A Nanobody Against a DUF3240 Protein, One Mutation at a Time

A histidine in a loop, just past the end of a helix, marked one side of the site on the DUF3240 domain-containing protein from a Rhodocyclaceae bacterium. An arginine stood next to it, and nearby ran another helix bearing small nonpolar residues, a lysine and a glutamate. The binder was a nanobody of 119 residues. All structures and effects on binding described here were computed, and none was measured.

Target sequence: MSSTRHNACLKLILPSALEEQVIDHLLRHPEGVGPFLAYRADGHGRPGSIASSGEQVRGRAARVVVEIQLDAGRAPALVAGLKAELPNADIAWWLTPLMDSGDFS

Starting nanobody: QVQLQESGGGLVQAGGSLRLSCAASGISSINGALAWYRQTPGKQRERIAIILDDGYTAYVDSVKGRFTISRDDAKNTMYLQMNSLIPEDTAVYYCNLVKALDNKVRDFWGRGTQVTVSS

Backbone model:
Amino acid sequence: MSSTRHNACLKLILPSALEEQVIDHLLRHPEGVGPFLAYRADGHGRPGSIASSGEQVRGRAARVVVEIQLDAGRAPALVAGLKAELPNADIAWWLTPLMDSGDFS
Amino acid sequence: QVQLQESGGGLVQAGGSLRLSCAASGISSINGALAWYRQTPGKQRERIAIILDDGYTAYVDSVKGRFTISRDDAKNTMYLQMNSLIPEDTAVYYCNLVKALDNKVRDFWGRGTQVTVSS
Repeated sequence: MSSTRHNACLKLILPSALEEQVIDHLLRHPEGVGPFLAYRADGHGRPGSIASSGEQVRGRAARVVVEIQLDAGRAPALVAGLKAELPNADIAWWLTPLMDSGDFS
Repeated sequence: QVQLQESGGGLVQAGGSLRLSCAASGISSINGALAWYRQTPGKQRERIAIILDDGYTAYVDSVKGRFTISRDDAKNTMYLQMNSLIPEDTAVYYCNLVKALDNKVRDFWGRGTQVTVSS
């Protein structure tokens, strides 16, 4: 079997300026962390995440979502490490169980 | 109850050294993210050093090369070795533990220890 199975998905929602620091953190701490991907999203519903007053017409609260497959028991420690390294960062997160995972290899 | 207790603070002349300790009790291990912060009156706490359970460390530029964070998991204790102290290092130093307990991220703080560096 050429694939690794993980039982949880951690999503991190972060300002675009922090993408490299968060990715670097994940790469430095790979134990129990499976594949992850990053994509752009527009943030809504948080007063501080919407564009400044000068940008409200365009509605550009640029966010990066990092989706991480991982062992569920690893997720709290990973979040703790990110919080310690980036204590004032505007990062939201949530963790969901995966019923199953794999790839076609 | 998880408790963090700093020790090793005090008065020291510029150029001198101190070693701070942070002992944890009420938990079986200090696995997680450990940090030292410092605070001067009227300013926000500044995180100056971190150490993760895999041994990764990071420092703010103002203390790099002078301060060394370390941990002794057998003693549930974190340390900060402070060398080449300058008056600008005068502050209350706090230890911080961010740890997974019962699948929740928990944040614990010590009460602080005063470091005073005289010129």

Residues were numbered sequentially along each chain, without an antibody numbering scheme. In the starting model, the nanobody's CDR2 loop lay against the target's Arg28 and His29, while CDR1 and CDR3 met the helix that includes Pro76, Ala80 and Lys83. The binder's framework residue Arg47 hydrogen-bonded to the backbone of target Ala84 and Glu85. Each mutant carried one change to the nanobody and was compared with the running best, initially the starting design.

The first mutation was aspartate 54 to threonine, in CDR2, where the aspartate formed a hydrogen bond with the target's His29. The mutant ranked worse. It gave no reliable pose, so its contacts were unknown. Threonine can also form hydrogen bonds, but it is uncharged and branches close to the backbone, and it may have been a poorer partner for the histidine.

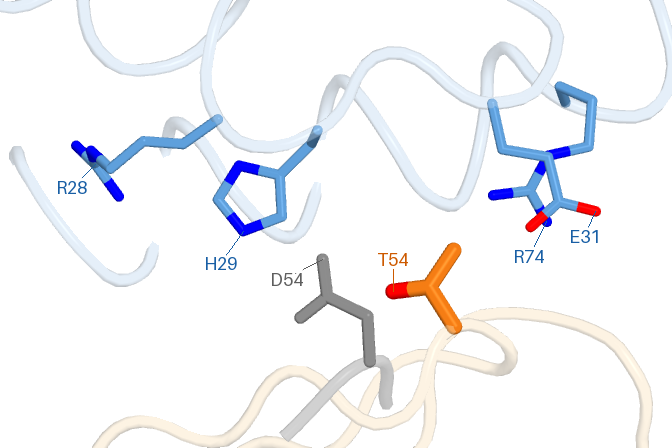
Aspartate 54 to threonine, with the old side chain in gray, the new one in orange and target residues, including Arg28 and His29, in blue. These views use one predicted model apiece and draw its polar contacts as dashes; a bond that most other predictions lack is treated as absent in the text.

Tyr56, also in CDR2, rested against the target's Arg28 and His29. Changing tyrosine 56 to leucine was expected to reduce affinity, and the complex could not be modelled with confidence. A flat aromatic ring can stack against both arginine and histidine, something leucine's branched aliphatic chain probably could not imitate.

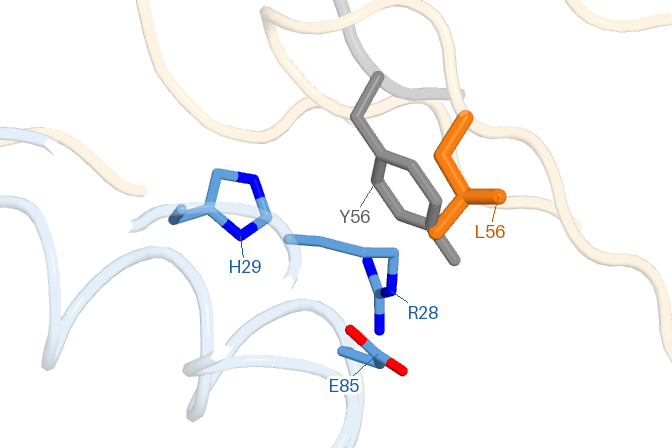
Tyrosine 56 to leucine, beside target Arg28, His29 and Glu85.

In CDR3, valine 105 to phenylalanine enlarged a side chain that touched the target's Pro76, Val79 and Trp93. This mutant ranked worse, with no dependable placement on the target. The patch was nonpolar, so the likelier difficulty was fitting a rigid ring into the space a valine had occupied.

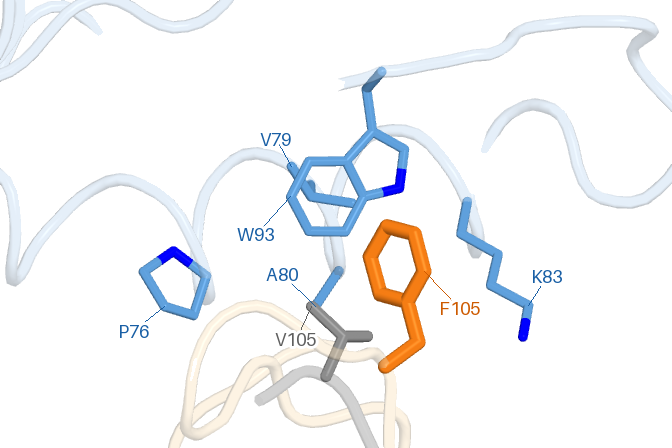
Valine 105 to phenylalanine, laid onto the earlier pose near target Pro76, Val79 and Trp93.

Tyrosine 56 to aspartate put a negative charge in place of the ring that lay on Arg28 and His29. Predicted affinity fell, and the pose was uncertain. An acid beside an arginine looks attractive on paper, but this short side chain presumably could not make up for the ring's broad contact surface.

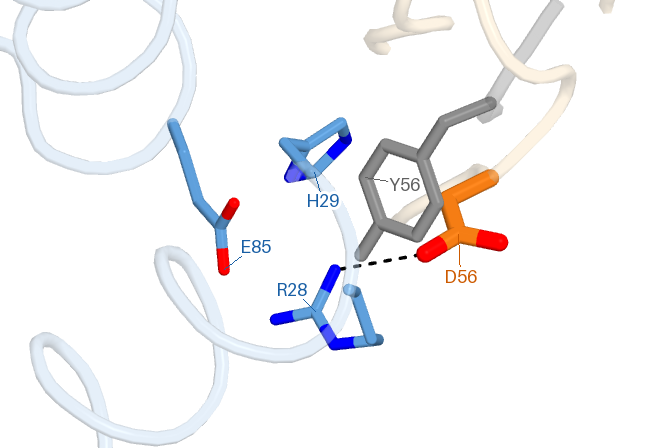
Tyrosine 56 to aspartate, with target Arg28, His29 and Glu85.

Leu52 of CDR2 lay between the target's His29 and Gly81. The mutation leucine 52 to threonine ranked worse and yielded no trustworthy complex. Because glycine has no side chain, it leaves room for a binder to fill, and the smaller, more polar threonine probably filled it less well.

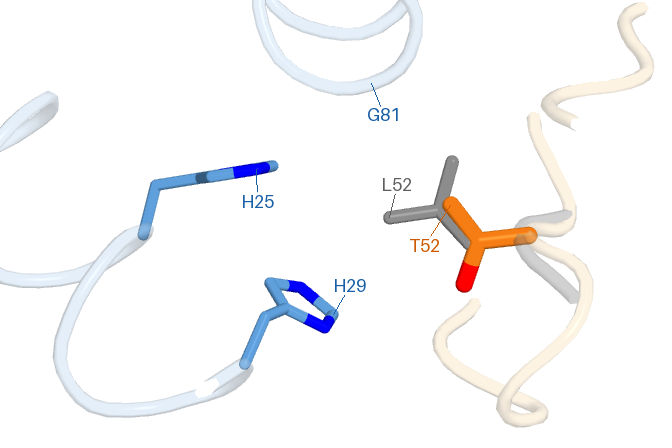
Leucine 52 to threonine, laid onto the earlier pose near target His25, His29 and Gly81.

Alanine 100 to valine altered a CDR3 residue whose methyl group touched the target's Pro76. It was expected to enhance affinity, and the mutant became the running best. Val100 kept Pro76 and also reached Val79 and Trp93. Its neighbors adjusted: the binder's Val105 left Pro76 and Trp93, both Val98 and Val105 came against target Lys83, and the binder's Asp107 lost its salt bridge to that lysine. Better filling of the nonpolar patch apparently outweighed the lost ion pair.

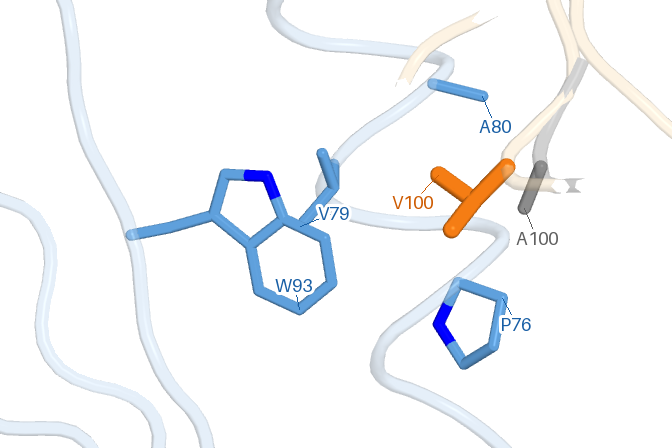
Alanine 100 to valine near target Pro76, Val79 and Trp93, with the old binder laid onto the new pose.

With Val100 in place, valine 98 to leucine lengthened a CDR3 side chain that contacted the target's Ala80 and Lys83. The mutant ranked far worse. No convincing pose emerged, but the valine may already have sat so close to the helix that an extra carbon could not be accommodated.

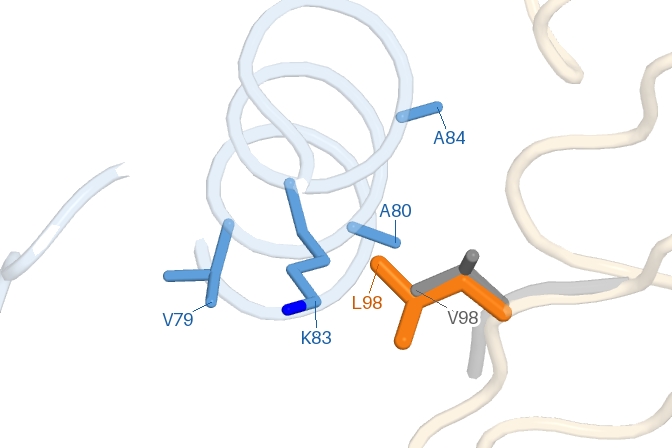
Valine 98 to leucine, laid onto the earlier pose beside target Ala80, Lys83 and Ala84.

Ala33 of CDR1 also touched the target's Ala80. Alanine 33 to serine, which added only a hydroxyl group, was expected to reduce affinity sharply, and the binding geometry was left unresolved. Burying a hydroxyl without a hydrogen-bonding partner is costly, which could explain this result next to a nonpolar surface.

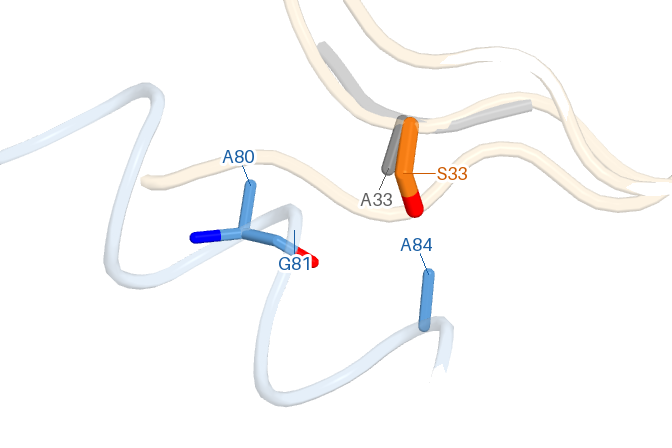
Alanine 33 to serine, laid onto the earlier pose near target Ala80, Gly81 and Ala84.

Tyrosine 56 to asparagine offered Arg28 and His29 a neutral amide instead of the ring they had contacted. It ranked far worse than the running best and could not be placed reliably. Since asparagine resembles aspartate without the charge, the missing ring seemed a better explanation for both results than charge did.

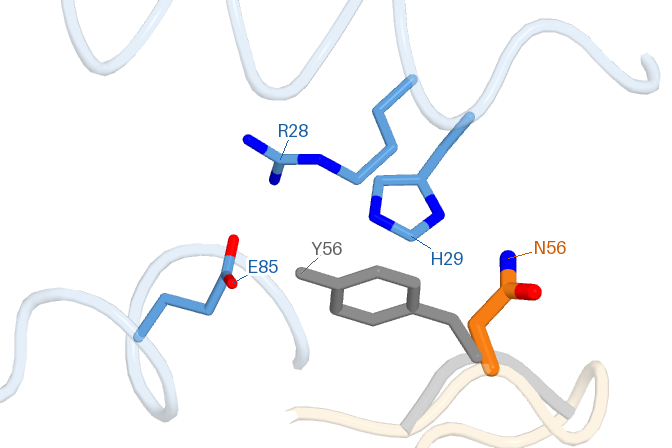
Tyrosine 56 to asparagine, laid onto the earlier pose beside target Arg28 and His29.

In the running best, Leu52 touched only the target's Gly81. Leucine 52 to isoleucine preserved its size and nonpolar character while moving the branch point. The expected effect was reduced affinity, again without a credible pose. Isoleucine, like threonine, branches next to the backbone, a shape that may have reached poorly into this space.

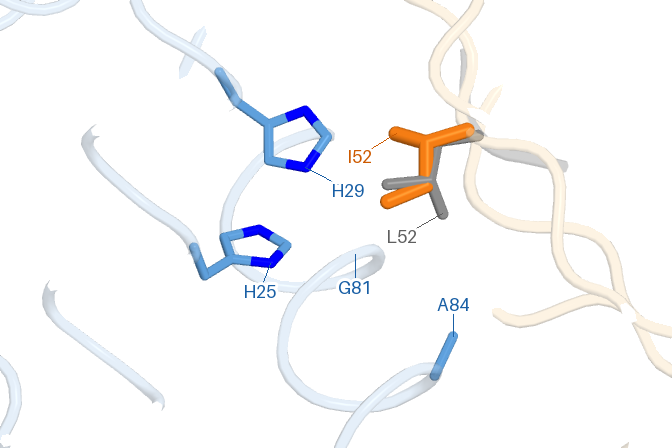
Leucine 52 to isoleucine, among target His25, His29, Gly81 and Ala84.

Tyrosine 56 to glutamate replaced the ring on Arg28 and His29 with an acid longer than aspartate. A large drop in affinity was predicted, and the model settled on no clear arrangement. Extra reach toward the arginine was evidently no substitute for an aromatic face.

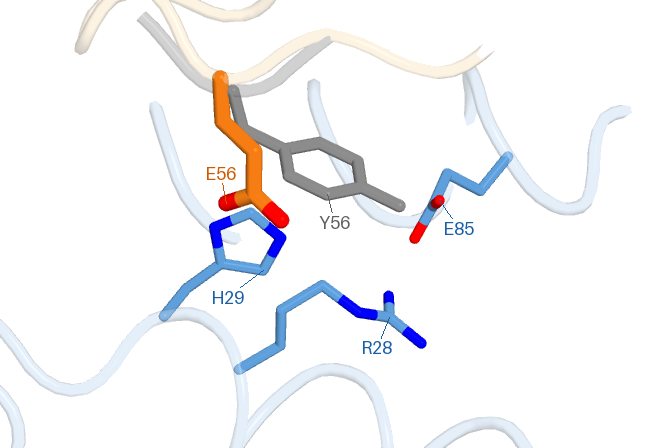
Tyrosine 56 to glutamate, laid onto the earlier pose with target Arg28, His29 and Glu85.

Leucine 52 to phenylalanine brought a ring to the position that contacted Gly81. This mutant ranked better and became the running best, carrying Val100 with it. Phe52 lay against the target's His25, His29, Gly81 and Glu85. The binder's Ile50 shifted from Glu85 to Ala84, and Ala33 lost contact with Ala80. The ring seemed to span the gap between the helices, covering the glycine and meeting the histidines as the smaller side chains could not.

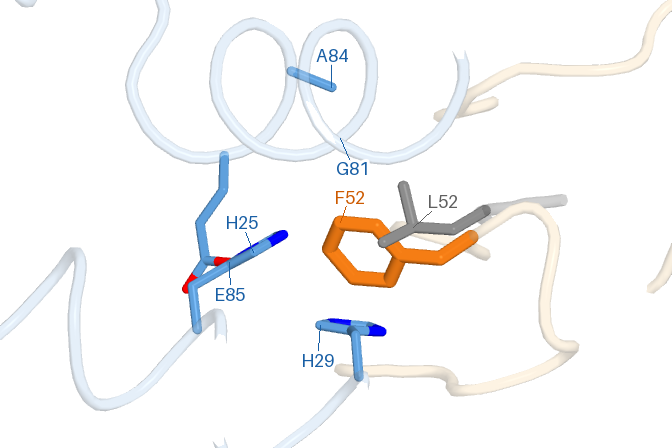
Leucine 52 to phenylalanine, surrounded by target His25, His29, Gly81 and Glu85.

Valine 100 to glycine removed a side chain that now rested on the target's Pro76 and Val79. The change was expected to reduce affinity. Gly100 only grazed Pro76 and Ala80, and the binder's Asp53 lost contact with target Ala77. Val105 gained contacts with Val79 and Ala80, and Asp107 recovered its salt bridge to Lys83, but these did not compensate. As with alanine, too small a residue probably left the nonpolar patch underfilled.

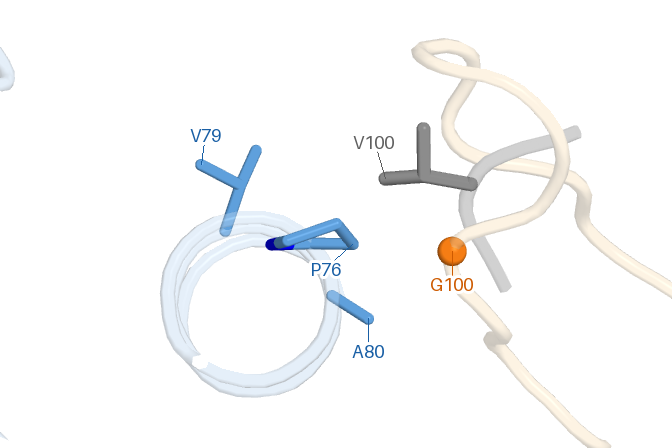
Valine 100 to glycine, near target Pro76, Val79 and Ala80.

The nanobody's own Ser29, in CDR1, had no persistent contact with the target. Serine 29 to phenylalanine ranked better and was kept in the running best, along with Phe52 and Val100. Phe29 made no lasting contact either, although the binder's Asn31 now touched target Ala77. The ring may have influenced the shape of CDR1, but the contacts alone did not explain the gain.

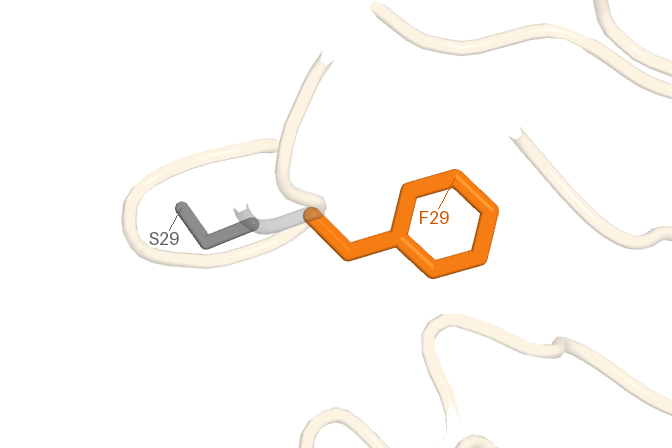
Serine 29 to phenylalanine, with the old binder laid onto the new pose and no target residue close enough to be drawn.

Phenylalanine 52 to arginine exchanged the ring among His25, His29, Gly81 and Glu85 for a long, positively charged chain. The mutant ranked far worse. Arg52 touched and hydrogen-bonded to His29, but lost the other partners and formed no salt bridge with Glu85. Elsewhere, the binder's Ala33 regained Ala80 and Tyr56 hydrogen-bonded to Arg28, while Ile50 left Ala84 and Tyr56 left His29. The new hydrogen bonds apparently counted for less than the ring's packing.

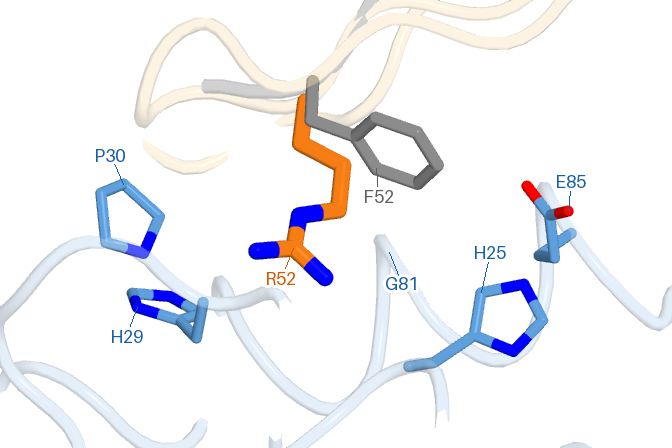
Phenylalanine 52 to arginine, with target His25, His29, Gly81 and Glu85.

Tyrosine 56 to tryptophan set a larger aromatic group where tyrosine met Arg28 and His29. Predicted affinity was essentially unchanged, so the running best retained tyrosine. Trp56 contacted the same target residues. Of the replacements tried here, only this one held its ground, suggesting that an aromatic face mattered more than tyrosine's hydroxyl.

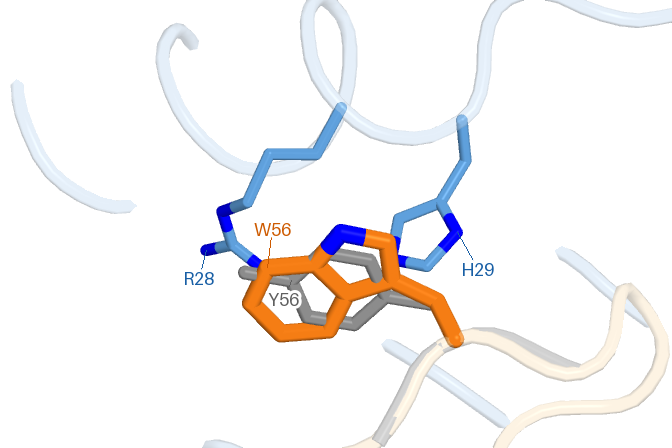
Tyrosine 56 to tryptophan, against target Arg28 and His29.

The best design overall combined serine 29 to phenylalanine, leucine 52 to phenylalanine and alanine 100 to valine. It ranked far better than the start, and its interface was predicted with confidence.

Final nanobody: QVQLQESGGGLVQAGGSLRLSCAASGISFINGALAWYRQTPGKQRERIAIIFDDGYTAYVDSVKGRFTISRDDAKNTMYLQMNSLIPEDTAVYYCNLVKVLDNKVRDFWGRGTQVTVSS

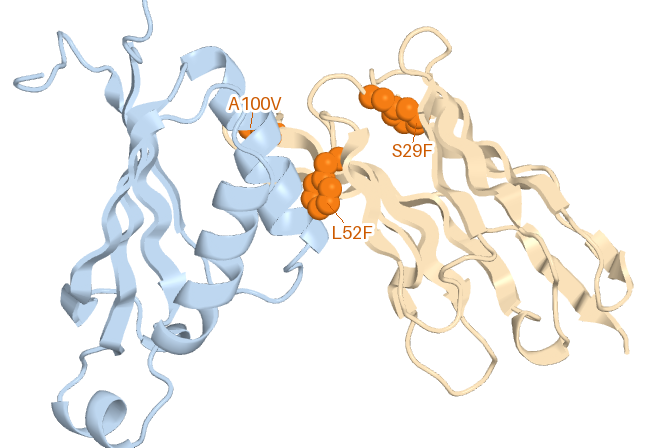
The final complex, with the target in pale blue, the nanobody in pale orange and the side chains that differ from the start as orange spheres.

Around the target's His29, the predictions favored phenylalanine at binder position 52 over Gly81, tyrosine or tryptophan at 56 against Arg28, and aspartate at 54 as a hydrogen-bonding partner. Along the helix from Pro76 to Ala84 and at nearby Trp93, they favored modest nonpolar side chains: valine at 98, 100 and 105, and alanine at 33. Phenylalanine at binder position 29 was also preferred, for unclear reasons. The binder's Arg47 bonded to the backbone of Ala84 and Glu85, and its Asp53 formed a salt bridge with Arg74 in the final model, though neither was varied. The changes to avoid, by these predictions, were a nonaromatic residue at 56, threonine, isoleucine or arginine at 52, threonine at 54, extra bulk at 98 or 105, a hydroxyl at 33, and anything smaller than valine at 100.